Engineer: How does a nanobody grip a surface where acidic side chains, which favor water, lie beside hydrophobic ones, which favor burial? That is the problem posed by this HicB-like antitoxin domain-containing protein.

The target sequence: MKKKDTYIFPAIVTTESDGITITFPDLEGCITCAYSDDEIMKVSKEALGLHLYGLETDEEIEGKELIPVPSKLNDLKLEKNQATTLVEVYMPVIRQVLDNKSVKKTVTIPNWLDVQAKKYEINFSQLLQESIRNLLQL

The starting nanobody: QVQLQESGGGLVQAGGSLRLSCAVSGITASTYQMYWYRQAPGKQRELVAIIFRGSRAFYADSAKGRFTISRDNTKNTVYLQMDNLKPEDTAVYYCNARDSFGLYWGQGTQVTVSS

Backbone model:
Amino acid sequence: MKKKDTYIFPAIVTTESDGITITFPDLEGCITCAYSDDEIMKVSKEALGLHLYGLETDEEIEGKELIPVPSKLNDLKLEKNQATTLVEVYMPVIRQVLDNKSVKKTVTIPNWLDVQAKKYEINFSQLLQESIRNLLQL
Amino acid sequence: QVQLQESGGGLVQAGGSLRLSCAVSGITASTYQMYWYRQAPGKQRELVAIIFRGSRAFYADSAKGRFTISRDNTKNTVYLQMDNLKPEDTAVYYCNARDSFGLYWGQGTQVTVSS
């Protein structure tokens, strides 16, 4: 399968009483949710990028997964509570993040904080990465 | 290290019920969306249900009205309650967690529904 740097797929945005559902008609199972209009593009790009990465990398495990040709916007049939948008993702950035090898870091924290963190089964590595990304707006 | 472990599968008669569990470690509760997929022999993997970061859920047509997805953040566990099971529900069921940092798969649990 030929990997592309950029993919563009149409998404269907369905507004409901308790939130916004975003689906990709060409990509079965590529579904996510937003709770406000200003979140729609962010969560759509996140879902599309992760879904396509899964198709690119899990094909060996799942067999013959292929990335389909995107539908045209004019061919989509929308209900009254639906709209459509094109969603673009740049895969090299996503692949870099998900393929990167981990680097070991050693840190010291107060014992009382360690006890609390273990009680709630906190993943120190994941929390550290999350905090760095948030601080650097990445 | 992120780990997902499915459990609760088994053999059940048609019309019966099972509750699948996906125990999650390595990701903080409430920071991920959980997808349940299933794959029958010789078929493509198909989506069954999703629980989003909040409490909102999505169900595939094959699951609507029969399956319920839920999460317990204190146990960092996502459940799939399957009622009124049919032979066509026979498959390996996988949980798949997705957050901003990646996607993670469990190893699967077998569900077999006898007629």

Analyst: Every structure and binding outcome here is computed rather than measured. Numbering runs sequentially along each chain, with no antibody scheme. At the start, the binder's CDR2 lies against target strand residues I31 to C33 and pairs its arginines with nearby acids, while CDR3 reaches target Q126 and R133.

Engineer: With that as the parent sequence, what do G26->W, T31->K and I50->L do together?

Analyst: The design ranks worse. In CDR1, position 26 loses its backbone hydrogen bond to target N123, and the new lysine only grazes target N134. The CDR2 leucine rests on target I31, as isoleucine did. The pose shifts, and no single edit can be blamed.

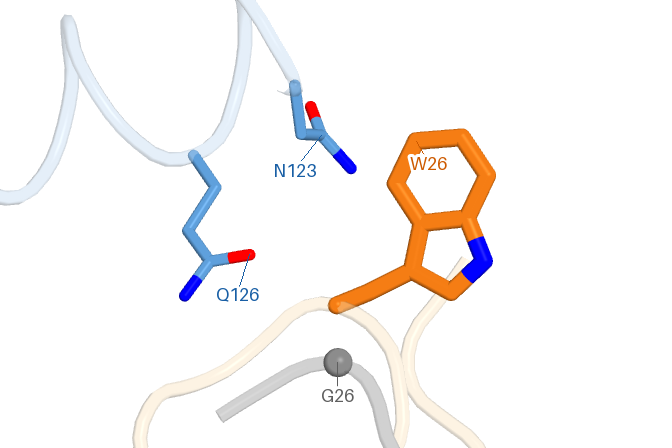
G26->W beside target N123 and Q126, with the old side chain gray, the new one orange and target residues blue. Each close-up shows one of several predicted models, with close polar atoms joined by dashes; only those that persist from model to model count as bonds in the text.

Engineer: What about L103->G in CDR3?

Analyst: Predicted binding is weaker. Leucine brushes target L50, Y53 and G54, whereas glycine makes no lasting contact. Binder R53 also loses its salt bridge to target E46, so the leucine may help seat the loops.

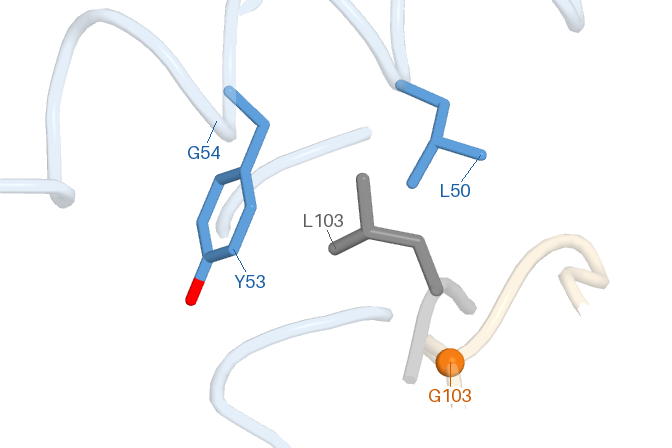
L103->G with target L50, Y53 and G54.

Engineer: And F101->L, in the same loop?

Analyst: Predicted affinity is higher, and this becomes the parent sequence. Phenylalanine lay against polar target residues Q126, Q129 and R133. In a shifted pose, leucine meets target V97. That hydrophobic match plausibly outweighs the lost hydrogen bond between binder S100 and target E46.

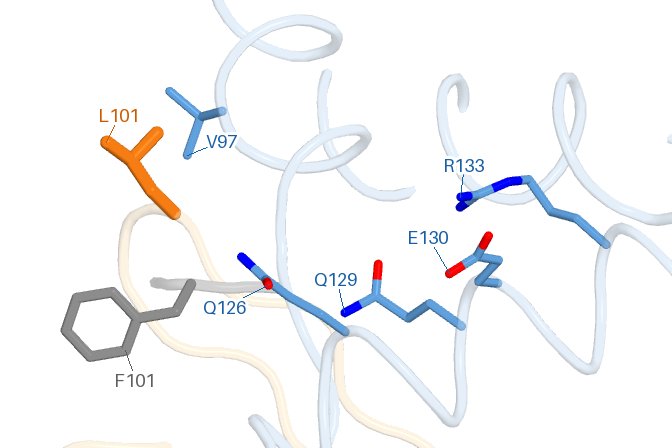
F101->L with target V97, Q126, Q129 and R133.

Engineer: How do Q33->L, Y35->Q and R53->H fare?

Analyst: They rank far worse. The parent's Q33 and Y35 hydrogen-bond to target T32 and the I31 backbone, and its R53 pairs with target E46. The variant cannot be placed reliably, so its contacts are unknown.

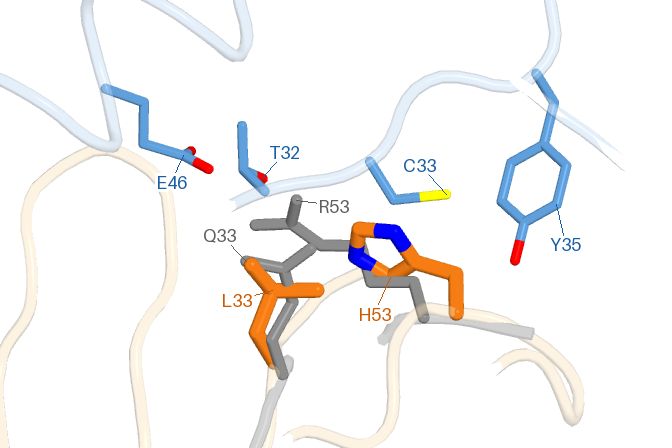
R53->H and Q33->L laid onto the parent's pose, near target T32, C33, Y35 and E46.

Engineer: What happens with R56->K in CDR2?

Analyst: The modelled interface deteriorates. Lysine keeps the salt bridges to target E16 and D18 and the hydrogen bond to target T21, but the bond to the target's I20 backbone disappears and the pose moves. Arginine's broader hydrogen-bonding group may matter in this setting.

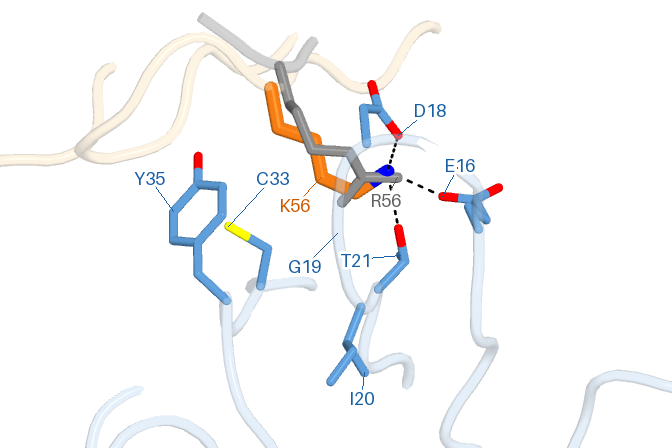
R56->K among target E16, D18, I20 and T21.

Engineer: And Q33->D in CDR1?

Analyst: Predicted affinity is much lower. The hydrogen bond to target T32 fades to a glancing contact as the binder shifts. Aspartate is shorter, cannot donate a hydrogen bond and brings negative charge toward an acidic surface, any of which could contribute.

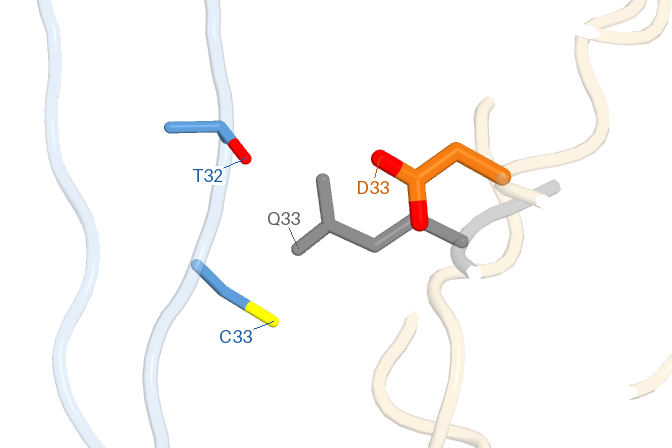
Q33->D beside target T32 and C33.

Engineer: What does R98->L do in CDR3?

Analyst: It is predicted to destabilize the complex. Arginine only skims target L50 and H51, while leucine settles against target E46 and L50. The pose changes, and binder S100 bonds to target E130 and R133. These added contacts do not explain the decline.

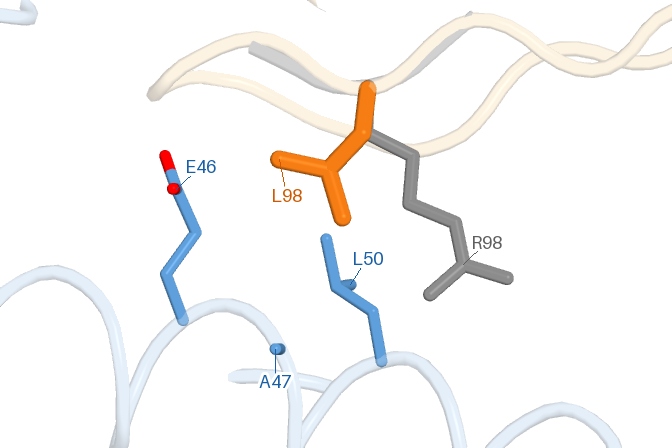
R98->L near target E46, A47 and L50, with the old binder laid onto the new pose.

Engineer: How about Y104->D?

Analyst: That design ranks worse. The CDR3 tyrosine lies against target K101 and hydrogen-bonds to it. Aspartate could in principle pair with lysine, yet it finds no stable partner, perhaps for lack of reach.

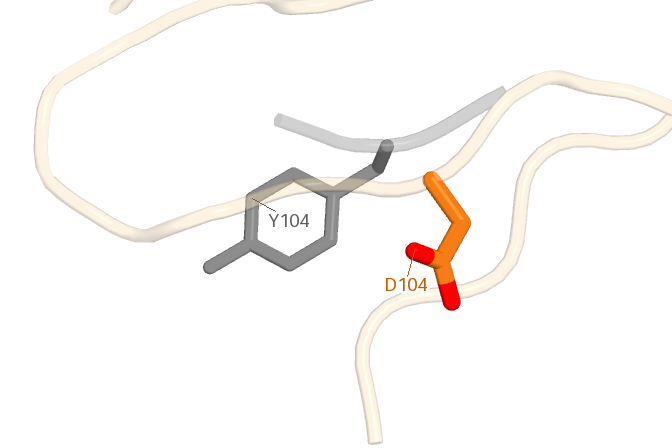
Y104->D, with the old binder laid onto the new pose and no target residue close enough to draw.

Engineer: And G102->I, nearby?

Analyst: Binding is predicted to be weaker. Glycine lightly touches target L50, L98 and K101, and isoleucine retains only the last. Hydrogen bonds appear elsewhere, but CDR2 loses some strand packing and its salt bridge to target E46. A branched side chain may restrict the shape of CDR3.

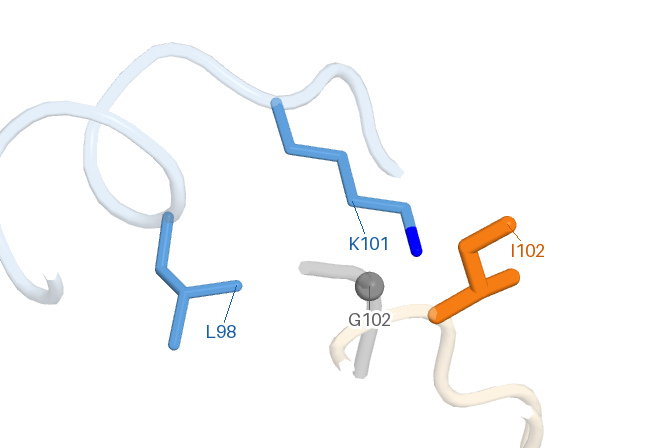
G102->I with target L98 and K101.

Engineer: What comes of combining Q33->T, R53->S and R56->K?

Analyst: The modelled interface deteriorates sharply. Threonine and serine, both shorter than what they replace, let go of target T32 and E46, while lysine still pairs with target E16 and D18. The shifted pose adds a salt bridge from binder R45 to target D58, apparently too little to compensate.

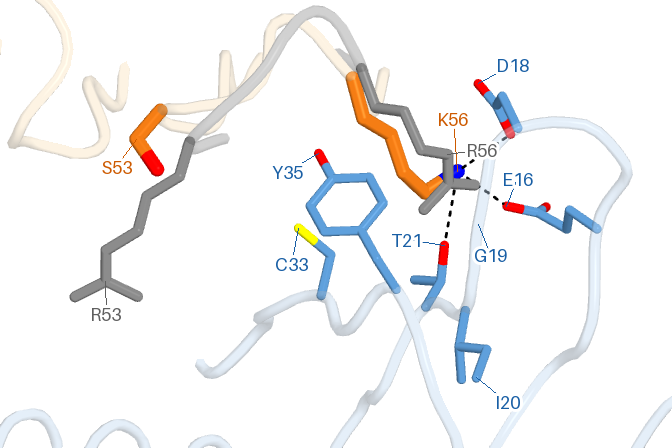
R56->K and R53->S with target E16, D18, T21 and Y35.

Engineer: Suppose CDR3 takes R98->T, G102->P and Y104->K?

Analyst: Predicted binding is far weaker. Positions 98 and 104 disengage, giving up the hold on target K101, and proline merely grazes target D58 in an altered pose. Proline might distort the loop, but its effect is not isolated.

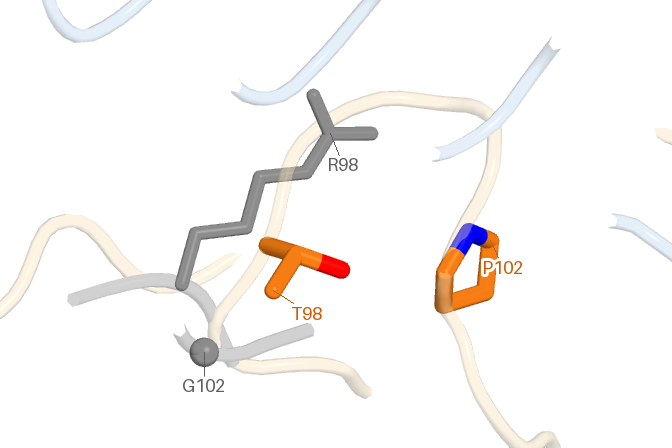
G102->P and R98->T, with the old binder laid onto the new pose and no target residue near enough to show.

Engineer: And I50->Y, R56->T and Y104->R?

Analyst: This design ranks far worse, with no dependable pose to interpret. The edits replace residues that engage target I31, the E16 and D18 pair, and K101, so several anchors may fail together.

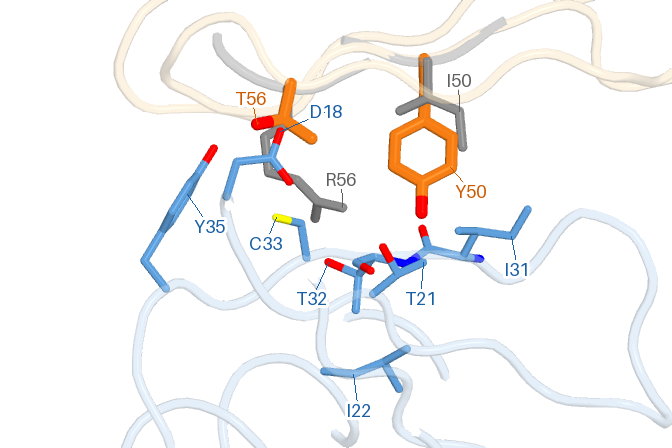
R56->T and I50->Y laid onto the parent's pose, near target D18, T21, I31 and C33.

Engineer: What about R56->K, F58->W and S100->G?

Analyst: The modelled interface improves, and these edits join F101->L in the parent sequence. Lysine holds target E16 and D18, tryptophan takes phenylalanine's place on target I31, and glycine, like serine, skims target E46 and L50. Binder R53 switches from target E46 to E39, binder L101 now leans on that E46, and the binder's G54 backbone bonds to target Y35. Since R56->K alone ranks worse, the gain presumably comes from the other edits or from the combination.

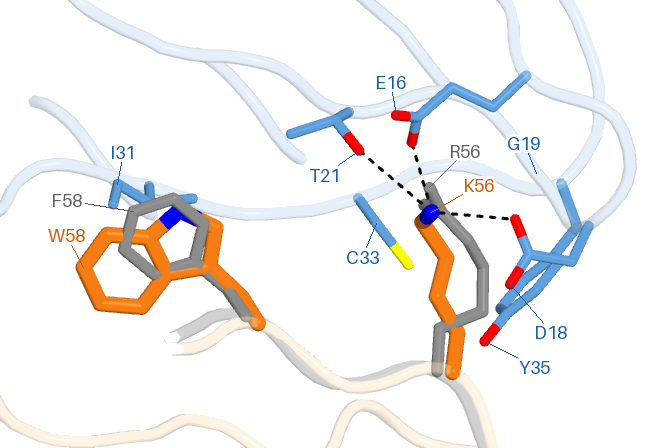
R56->K and F58->W with target E16, D18, T21 and I31.

Engineer: How does G54->L in CDR2 compare?

Analyst: Predicted affinity is lower. Leucine keeps the backbone hydrogen bond to target Y35 and adds packing against it, so the contacts offer no explanation. The turn may need glycine's backbone freedom.

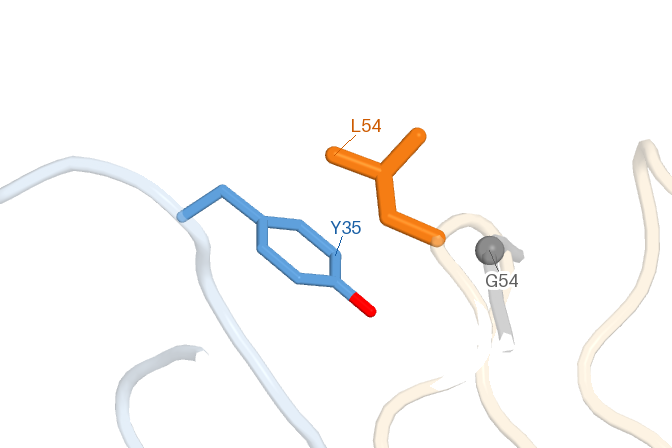
G54->L beside target Y35.

Engineer: And T28->K in CDR1?

Analyst: It is predicted to destabilize the complex greatly. Neither residue makes lasting contact with the target. Elsewhere, some strand packing is gained, but binder G54 loses its bond to target Y35, and binder L101 leaves target E46 and L50. The effect seems indirect.

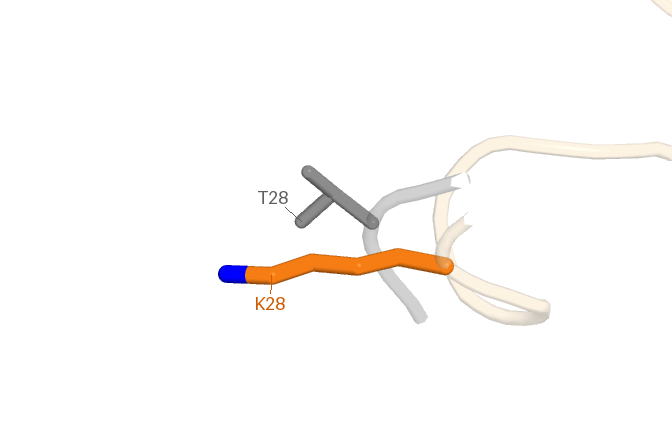
T28->K, with no target residue close enough to draw.

Engineer: Which design is best overall?

Analyst: The one carrying R56->K, F58->W, S100->G and F101->L, which ranks far better than the start.

Its sequence: QVQLQESGGGLVQAGGSLRLSCAVSGITASTYQMYWYRQAPGKQRELVAIIFRGSKAWYADSAKGRFTISRDNTKNTVYLQMDNLKPEDTAVYYCNARDGLGLYWGQGTQVTVSS

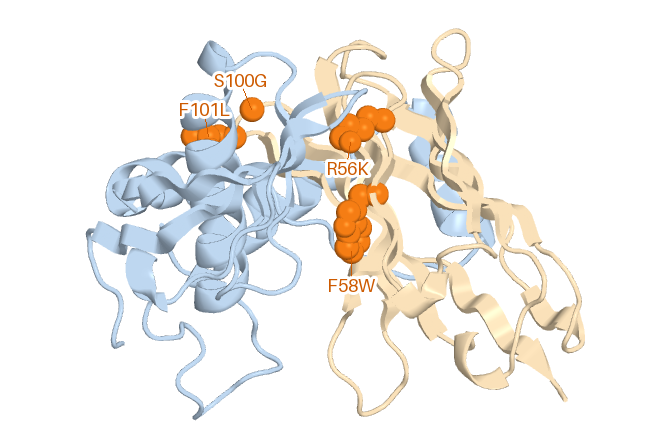
The whole final complex, with the target pale blue, the binder pale orange and side chains that differ from the start as orange spheres.

Engineer: So what does this target want from a binder?

Analyst: The predictions favor neutral hydrogen-bonding side chains at binder Q33 and Y35, facing target T32 and the I31 backbone, with hydrophobic binder I50, F52 and W58 covering that strand. They favor positive charge at binder 53 and 56, opposite target E39, E16 and D18. In CDR3, they favor leucines at 101 and 103 around target L50, arginine at 98, and a tyrosine at 104 that reaches target K101.

They disfavor aspartate at binder 33 or 104, bulky aliphatic replacements for binder G54 and G102, and lysine at binder 28, even though that position makes no steady contact with the target.